# Reshaping a nanobody against a bacterial nucleotidyltransferase domain

The starting design is a 123-residue nanobody set against a helix and neighbouring strand of a bacterial polymerase beta nucleotidyltransferase domain-containing protein. All structures and binding outcomes here are computed, not measured.

Target: MAAETVLDQAPTRDLVLPQLRAVLPRILAGRPVLAAYLYGSVAEGYARPDSDVDVALVLTADHGLSPYQRMLMELGIAAEIEDDCGLREVDVRSIDDAPLMAQGMVITEGLLLYQRDEIARADYEILTRKRYFDFQPVARMMRDAYFKHMGRVPV

Starting binder: QVQLQESGGGLVQAGGSLRVSCAASGRTLDSYVMAWFRQAPGKEREFLAAMYVDVITRYGDSVRGRFTISRDYAKNSVDLQLDGLRPEDTAVYYCAAGERGSRRRRRDAFDYWGQGTQVTVSS

Predicted starting complex, target first:
């Protein structure tokens, strides 16, 4: 990157999103990545100058990577993004094996950067949203039942 | 550049615990991805655990649930707690540090390595 006067500015969504969408098809080609999302403070529009640029990957089901290989791939993708976009502090993390709550937040609140196959990505999101929201109503129902009981006026 | 020195190895009975530590000098640990590996004689080096800052960890399949990686920023060290040790855990344990982002030069390996510390688990 050669943009000297803007290196210390916040990685705002308007700056970062087009850059990521432009470079990721090339960077992710040949890797077992189904989809990628921008998430975190940059995606939500409250990035500060020291904010990380957080990128989530969903890997293909048959990726075959060991935990070590997955980590090396994540680090390599982050390095390529930083080099190609002139960004700093890019964090790349595959989330297909993350807790359901984390996956649900990324696909619900994040921004799509890349998809290898629109149908497969949509199927992943549909299933993950269903699982995520099925969990939430149960927890919400239990909370609501608790507060209904507590709604009796104590003395 | 960072220099890494492992310590805390030794002999322990099966079922026991050890804590190995990796002290860093030169640069602070927050500049790197920190990892632990091990190598037994005649075997390939095996990835055990990595930590990128305090939030992100990954563990090798063979040690999941038994080993715990952590950082001590005051000592500028990364530690690996080894619980439920078995004779097959006998190996030299290595600490490694990887450059991140645009400073990363090697895409297929970690950049800096310690000399190792021997862990021996007796039955």
């Amino acid at each position: 990157m050669a943009a000297e006067t803007v290196l210390d500015q916040a990685p705002t969504r308007d700056l970062v999103l087009p850059q990521l969408r432009a470079v990721l098809p090339r960077i992710l080609a040949g890797r077992p990545v189904l989809a990628a999302y921008l998430y975190g403070s940059v995606a939500e529009g409250y990035a500060r100058p020291d904010s990380d640029v957080d990128v989530a990957l969903v890997l293909t089901a048959d990726h075959g990577l060991s935990p070590y290989q997955r980590m090396l791939m994540e680090l390599g993708i982050a390095a390529e993004i930083e080099d190609d976009c002139g960004l700093r502090e890019v964090d790349v993390r595959s989330i297909d094996d993350a807790p359901l709550m984390a996956q649900g937040m990324v696909i619900t609140e994040g921004l799509l950067l890349y998809q290898r196959d629109e149908i497969a990505r949509a199927d992943y999101e549909i299933l993950t949203r269903k699982r995520y929201f099925d969990f939430q109503p149960v927890a919400r129902m239990m909370r609501d039942a608790y507060f209904k009981h507590m709604g009796r006026v104590p003395v | 550049q960072v220099q890494l020195q492992e310590s805390g190895g030794g002999l322990v009975q099966a079922g026991g615990s050890l804590r190995v530590s990796c002290a860093a000098s030169g640069r602070t640990l927050d500049s790197y991805v920190m990892a632990w590996f091990r190598q037994a004689p005649g075997k390939e080096r095996e990835f055990l655990a990595a930590m990128y800052v305090d939030v992100i960890t990954r563990y090798g399949d063979s040690v999941r649930g038994r080993f715990t990686i952590s950082r001590d920023y005051a000592k500028n060290s990364v530690d690996l707690q080894l619980d439920g040790l078995r004779p097959e855990d006998t190996a030299v344990y290595y600490c490694a540090a990887g450059e991140r982002g645009s400073r990363r030069r090697r895409r297929d390996a970690f950049d800096y390595w310690g000399q190792g510390t021997q862990v021996t688990v007796s039955s």

Numbering is sequential along each chain, not by an antibody scheme. The binder's Val33, Phe37, Phe47, Ala50 and Phe110 cover a hydrophobic helix face formed by target Pro67, Tyr68, Met71, Leu72 and Leu75. Its CDR2 and CDR3 loops reach the target's acidic Glu74, Glu82, Glu89, Asp91 and Asp97. Each trial changes the parent, meaning the best design so far.

## Trial 1: arginine in place of Tyr52, isoleucine in place of Phe110

Problem: Tyr52 hydrogen-bonds to target Asp91, and Phe110 rests on target Tyr68, Met71 and Leu72. How does this variant fare against the parent?

Solution: It is predicted to fare far worse. No reliable pose emerges, and neither change can be blamed alone.

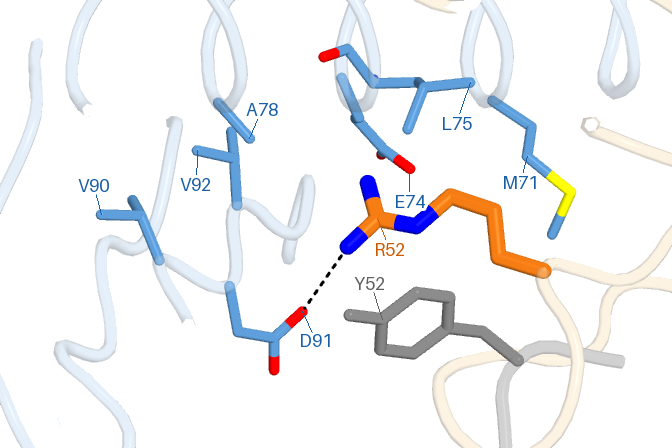
Arginine (orange) in place of Tyr52 (gray), with target residues including Glu74 and Asp91 (blue). Only one of the repeated predictions is pictured each time, with dashes for its possible hydrogen bonds; only those that persist from model to model count as bonds in the text.

## Trial 2: tyrosine in place of Arg58, leucine in place of Ser102, isoleucine in place of Phe110

Problem: Arg58 forms salt bridges with target Glu74 and Asp97, Ser102's backbone hydrogen-bonds to target Glu82, and Phe110 covers the helix. Does binding rise?

Solution: No, predicted binding falls sharply, leaving no trustworthy structure to explain why.

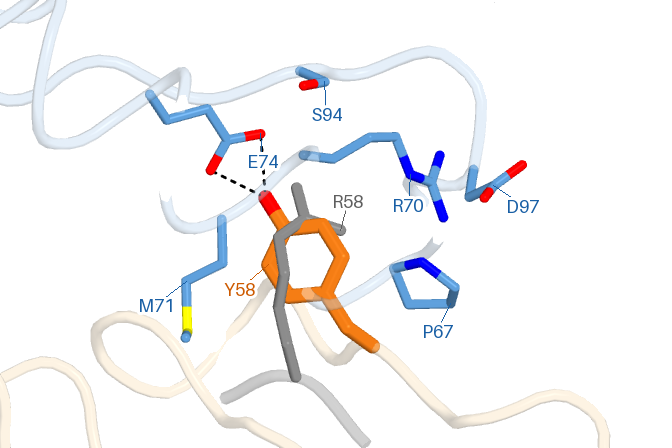
Tyrosine in place of Arg58, with target Glu74 and Asp97.

## Trial 3: tyrosine in place of Arg58, leucine in place of Ser102

Problem: The same two partners of the target's acids change while Phe110 stays. Which way does binding move?

Solution: Steeply downward in the prediction, again without a settled pose. This pair is harmful here even without Ile110.

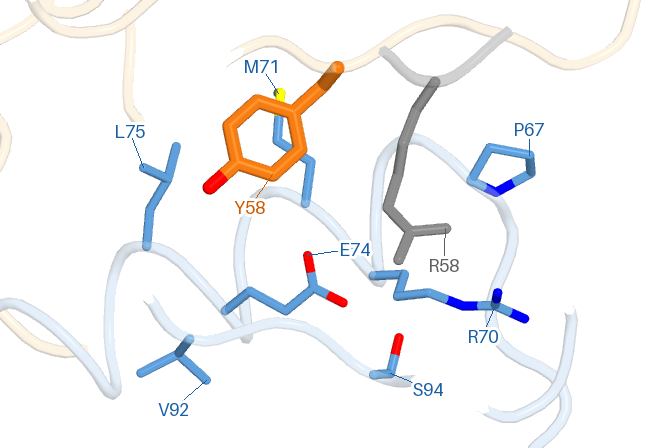
Tyrosine in place of Arg58, with target Met71 and Glu74.

## Trial 4: glutamine in place of Val33, threonine in place of Arg58 and Gly101

Problem: Val33 touches target Leu75, Arg58 holds its salt bridges, and Gly101 grazes target Ala79 and Glu82. Where does the variant rank?

Solution: About level with the parent in predicted binding, so the parent stays. The pose shifts, Thr58 hydrogen-bonds to target Arg70, and binder Arg100 gains a salt bridge to target Glu82, perhaps offsetting those lost.

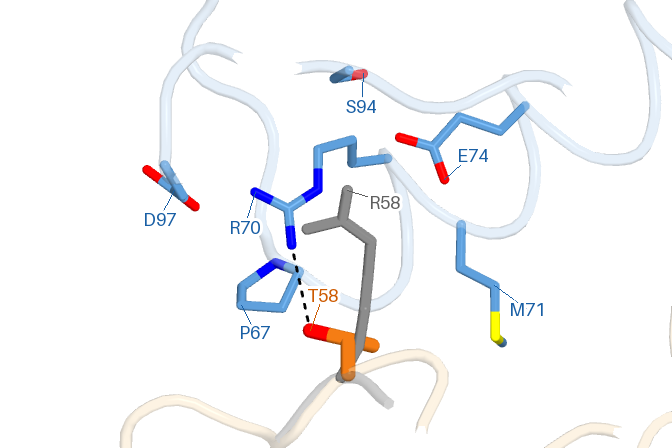
Threonine in place of Arg58, with target Pro67 and Arg70.

## Trial 5: asparagine in place of Tyr52, histidine in place of Arg104

Problem: Tyr52 bonds to target Asp91, and Arg104 lies against target Leu75. Does affinity improve?

Solution: No, predicted affinity is poorer. Both contacts survive, binder Asp61 leaves target Pro67, and binder Arg100 pairs with target Asp52. The contacts do not clearly explain the decline.

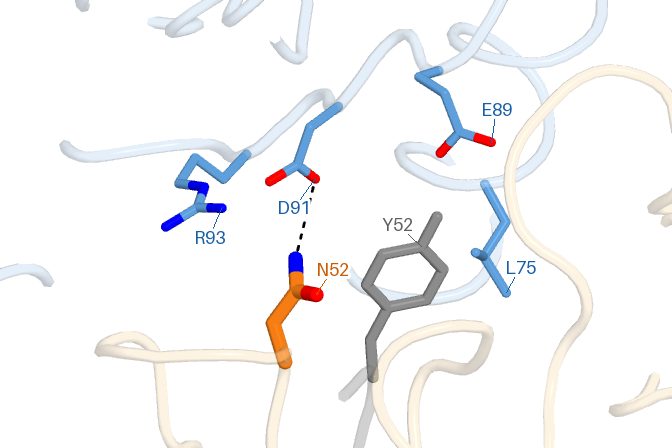
Asparagine in place of Tyr52, with target Asp91 and Arg93.

## Trial 6: alanine in place of Arg104, arginine in place of Phe110

Problem: Both old residues lean on the target's hydrophobic helix face. Do the changes enhance affinity, reduce it or leave it alone?

Solution: They greatly reduce computed affinity. The pose is uncertain, but burying a charge among nonpolar side chains is plausibly costly.

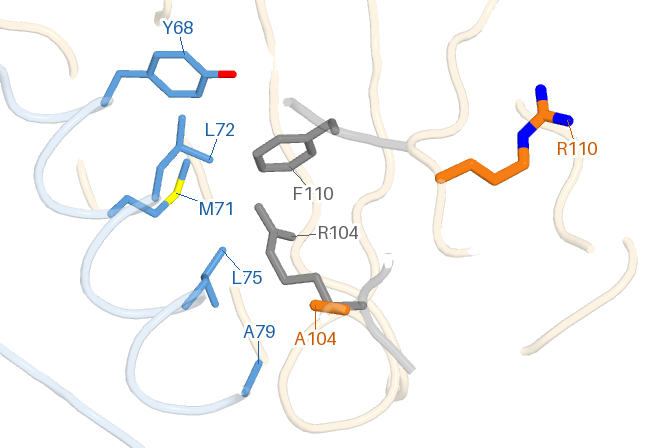
Arginine in place of Phe110 and alanine in place of Arg104, overlaid on the parent's pose with target Tyr68 and Leu75.

## Trial 7: leucine in place of Ala50, asparagine in place of Gly101

Problem: Ala50 sits against target Met71, and Gly101 skims target Ala79 and Glu82. How does the variant fare?

Solution: Far worse in the prediction, with no dependable pose. Leucine may crowd Met71, though its effect is not isolated.

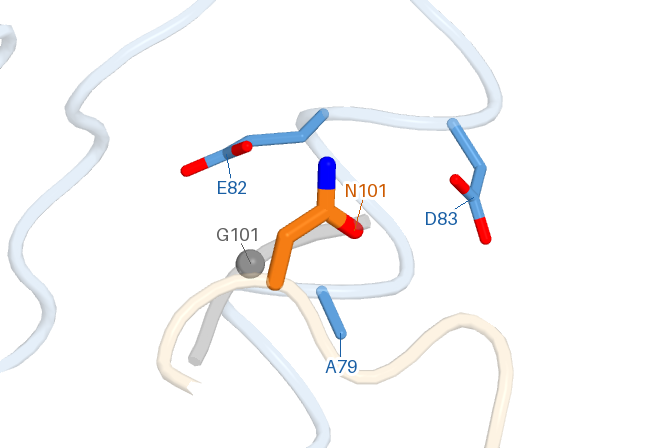
Asparagine in place of Gly101, overlaid on the parent's pose with target Ala79 and Glu82.

## Trial 8: isoleucine in place of Arg58, tyrosine in place of Arg100

Problem: Arg58 pairs with target Glu74 and Asp97, and Arg100 with target Glu89. Does binding rise?

Solution: No, modelled binding drops steeply and the pose is unresolved. Removing two positive charges probably suits this acidic surface poorly.

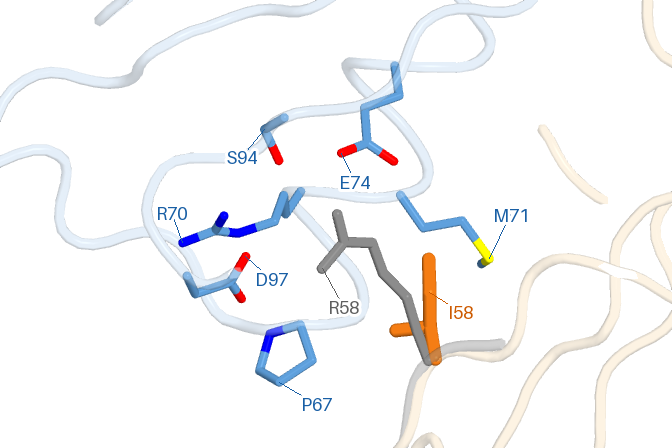
Isoleucine in place of Arg58, overlaid on the parent's pose with target Glu74 and Asp97.

## Trial 9: tyrosine in place of Arg58, tryptophan in place of Phe110

Problem: Arg58 bridges two target acids, while Phe110 covers target Tyr68, Met71 and Leu72. In which direction do these changes push binding?

Solution: Far downward, by prediction. Tryptophan may be too bulky, but without a credible pose that is a guess.

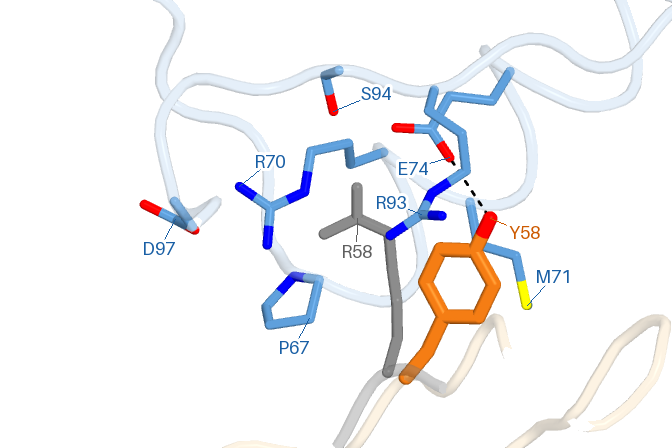
Tyrosine in place of Arg58, with target Arg70 and Glu74.

## Trial 10: alanine in place of Val33, tryptophan in place of Arg105, aspartate in place of Ala109

Problem: Val33 meets target Leu75, Arg105 has no lasting contact, and Ala109 brushes target Tyr68 and Leu72. How should the variant rank?

Solution: Far below the parent in predicted binding, with no clear placement. Lost packing or reduced positive charge could contribute.

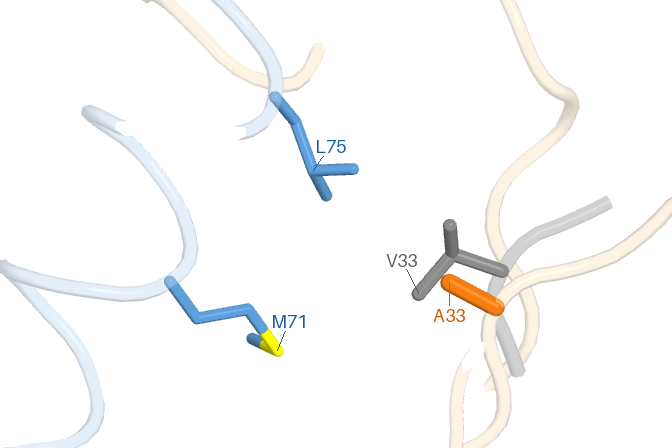
Alanine in place of Val33, with target Met71 and Leu75.

## Trial 11: arginine in place of Tyr52, tyrosine in place of Arg58, leucine in place of Ser102

Problem: Between them, the old residues engage target Asp91, Glu74, Asp97 and Glu82. Does this combination give better affinity?

Solution: Yes, predicted affinity is better, and this becomes the parent. Arg52 bridges target Glu74 and Asp91 and hydrogen-bonds to the target's Val92 backbone. Tyr58 lies on target Pro67 and Met71 and hydrogen-bonds to Glu74, while Leu102 finds no steady partner.

Only Arg52 separates this variant from trial 3, so it rescues that pair, probably by restoring a positive charge beside Glu74. Its failure alongside Ile110 in trial 1 suggests that context matters.

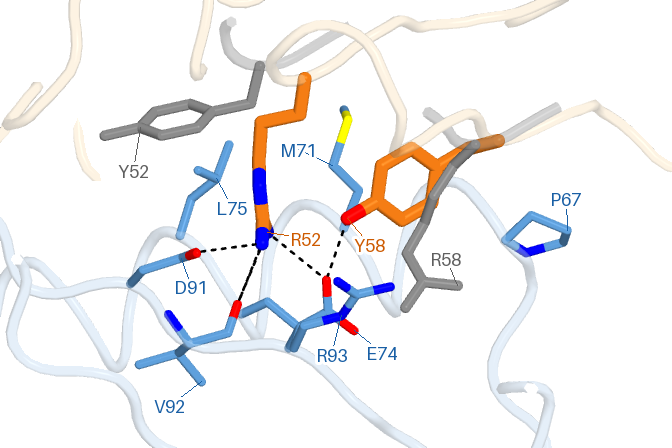
Tyrosine in place of Arg58 and arginine in place of Tyr52, with target Met71, Glu74 and Asp91.

## Trial 12: arginine in place of Gly101, isoleucine in place of Phe110

Problem: Gly101 just reaches target Glu82, and Phe110 presses on target Tyr68 and Met71. Is this pair affinity-enhancing, reducing or neutral?

Solution: It is predicted to enhance affinity, and both changes carry forward. Arg101 forms salt bridges with target Glu82 and Asp83, and binder Leu102 now meets target Leu72. Ile110 only grazes Tyr68, so the charge pairing may drive the gain, although neither change is isolated.

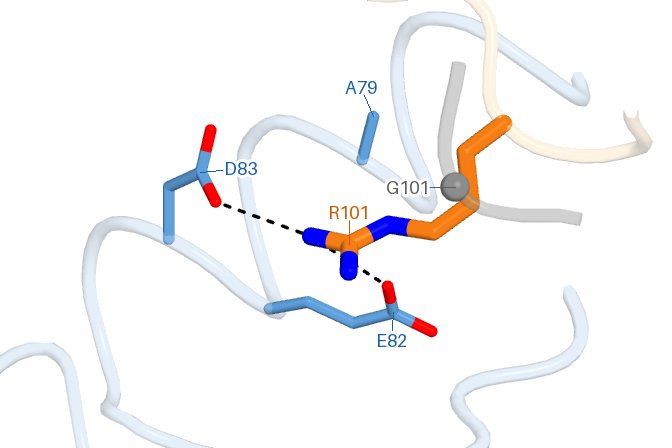
Arginine in place of Gly101, with target Glu82 and Asp83.

## Trial 13: leucine in place of Tyr58, glutamine in place of Tyr59

Problem: Tyr58 spans target Pro67, Arg70, Met71 and Glu74, while Tyr59 brushes Pro67. How does the variant fare?

Solution: It is predicted to fare worse. Gln59 settles against Pro67, but Leu58 scarcely reaches the target, and binder Arg52 loses its bridge to target Asp91. Leucine likely cannot replace tyrosine's broad ring and hydroxyl.

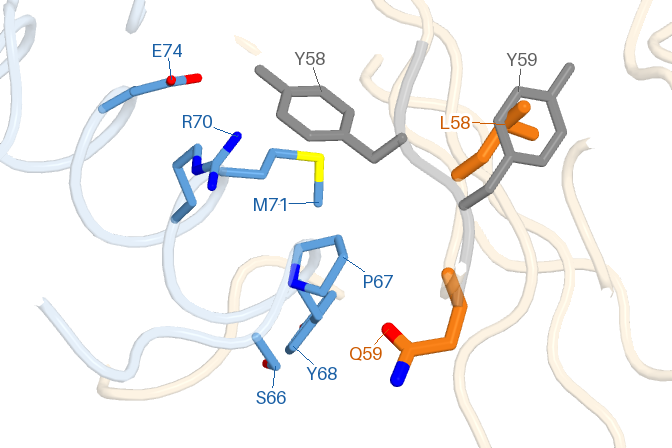
Leucine in place of Tyr58 and glutamine in place of Tyr59, with target Pro67 and Glu74.

## Trial 14: glycine in place of Thr57 and Ala109

Problem: Thr57 has no stable contact, and Ala109 lightly touches target Tyr68, Leu72 and Leu75. Does binding rise?

Solution: No, computed binding falls. Binder Val33 and Ile56 lose their respective contacts with target Leu75 and Arg93, perhaps because glycines loosen the loops.

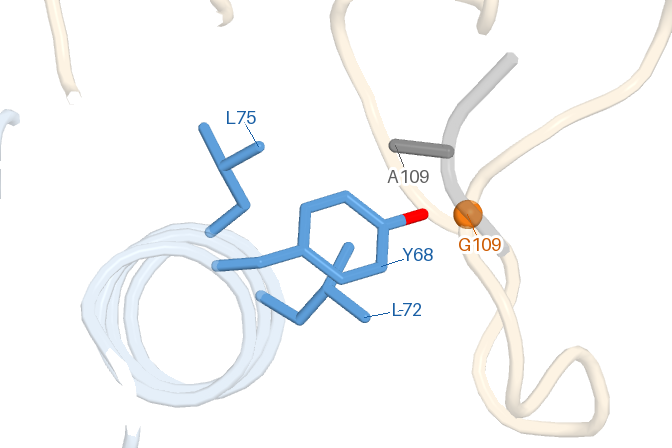
Glycine in place of Ala109, with target Tyr68, Leu72 and Leu75.

## Trial 15: glutamate in place of Asp54, glycine in place of Val55

Problem: Neither old residue consistently touches the target. Which way does binding move?

Solution: Upward in the prediction, making this the parent. Glu54 rests against target Asp91 despite their like charges. Binder Arg101 and Leu102 gain hydrogen bonds to the backbones of target Val90 and Leu75, respectively, so the benefit may come indirectly from better seating.

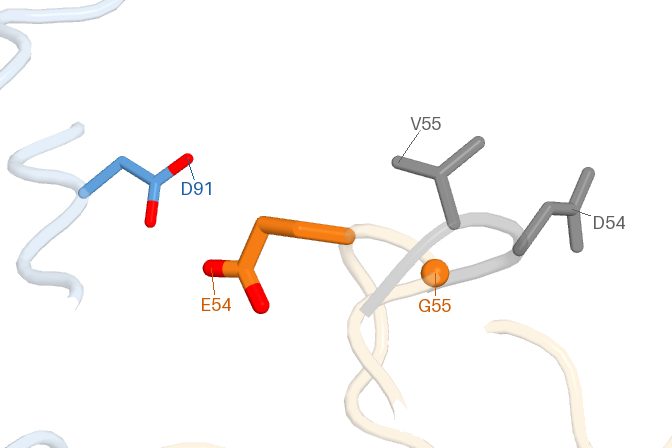
Glutamate in place of Asp54 and glycine in place of Val55, with target Asp91 and the old binder overlaid on the new pose.

## Trial 16: alanine in place of Tyr59, arginine in place of Glu99, phenylalanine in place of Ile110

Problem: The old residues graze target Pro67, Leu75 and Tyr68, respectively. Where does the variant rank?

Solution: Far below the parent in modelled binding. Phe110 regains target Tyr68 and Met71, Arg99 has no steady partner, and binder Asp108 stops leaning on Tyr68. These small shifts do not explain so large a loss.

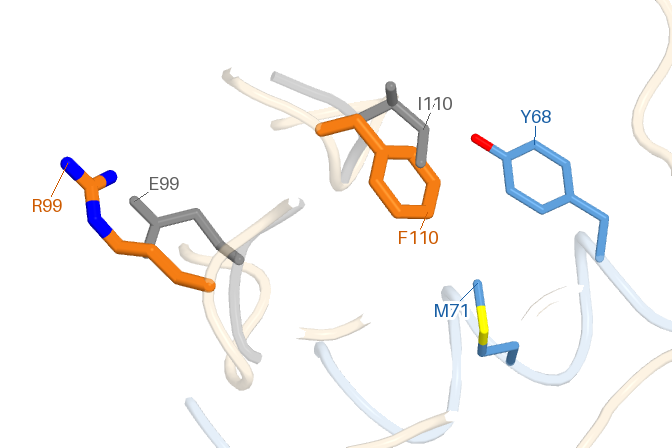
Phenylalanine in place of Ile110 and arginine in place of Glu99, with target Tyr68 and Met71.

## Trial 17: alanine in place of Val33, lysine in place of Tyr58, serine in place of Leu102

Problem: Val33 and Tyr58 both touch target Met71, and Leu102 covers target Leu72 and Leu75. Is affinity better?

Solution: No, expected affinity is far poorer, and no convincing pose remains. Stripping three nonpolar contacts from the helix is a likely cause.

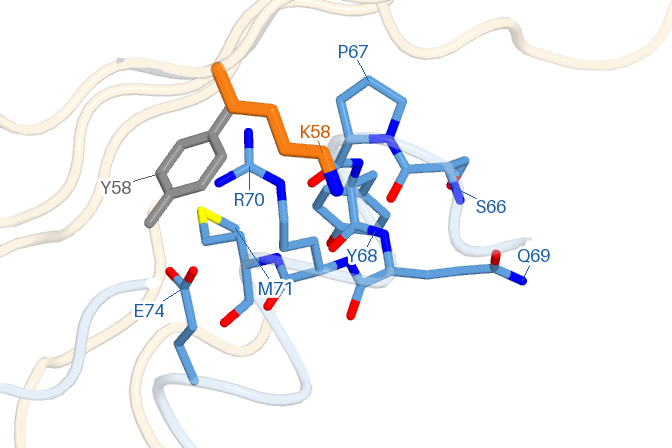
Lysine in place of Tyr58, overlaid on the parent's pose with target Arg70 and Met71.

## Trial 18: aspartate in place of Tyr58 and Arg100, asparagine in place of Tyr59

Problem: Tyr58 bonds to target Glu74, Arg100 pairs with target Glu89, and Tyr59 skims target Pro67. Are the changes enhancing, reducing or neutral?

Solution: They strongly reduce predicted affinity. The pose is undetermined, but the new aspartates would plausibly repel those glutamates.

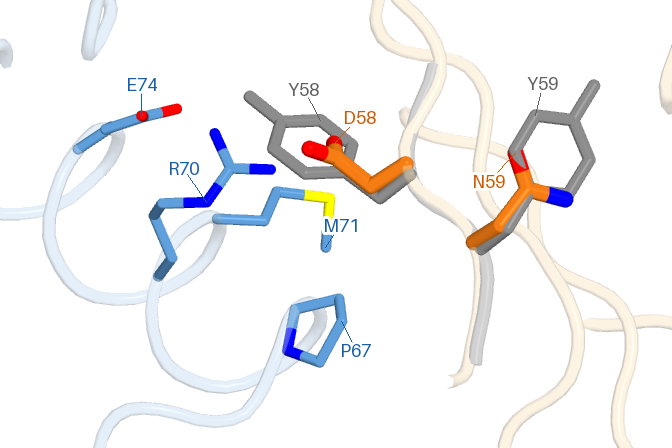
Aspartate in place of Tyr58 and asparagine in place of Tyr59, overlaid on the parent's pose with target Pro67 and Glu74.

## The final design

The best design combines the changes from trials 11, 12 and 15. It is predicted to bind far better than the start, with a confidently modelled interface.

Final binder: QVQLQESGGGLVQAGGSLRVSCAASGRTLDSYVMAWFRQAPGKEREFLAAMRVEGITYYGDSVRGRFTISRDYAKNSVDLQLDGLRPEDTAVYYCAAGERRLRRRRRDAIDYWGQGTQVTVSS

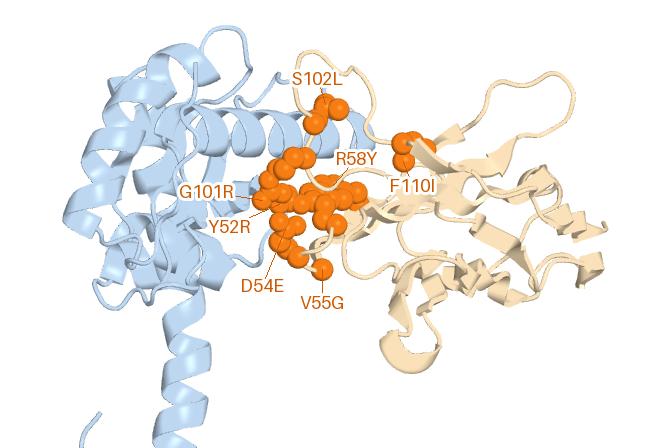
The final complex, with the target pale blue, the binder pale orange and side chains that differ from the start as orange spheres.

## What this target wants

The predictions favor a nonpolar centre edged with positive charge. Binder Phe37 and Phe47 cover target Tyr68, the small Val33 and Ala50 meet target Met71, and Leu102 covers target Leu72 and Leu75. Binder Tyr58 supplies both a ring and a hydrogen bond, but succeeds only in designs that also have Arg52.

Around that centre, the binder's arginines meet the target's acids: Arg52 with Glu74 and Asp91, Arg100 with Glu89, Arg101 with Glu82, and Arg103 with Glu82 and Asp83.

The predictions disfavor combinations that put acids at binder positions 58 and 100, strip the helix contacts, enlarge Ala50 or place a charge at 110. Glycine appears in a gain at 55 but a loss at 57 and 109. Because every trial combines changes, these preferences are best applied together, since a change that fails in one setting can belong to an improvement in another.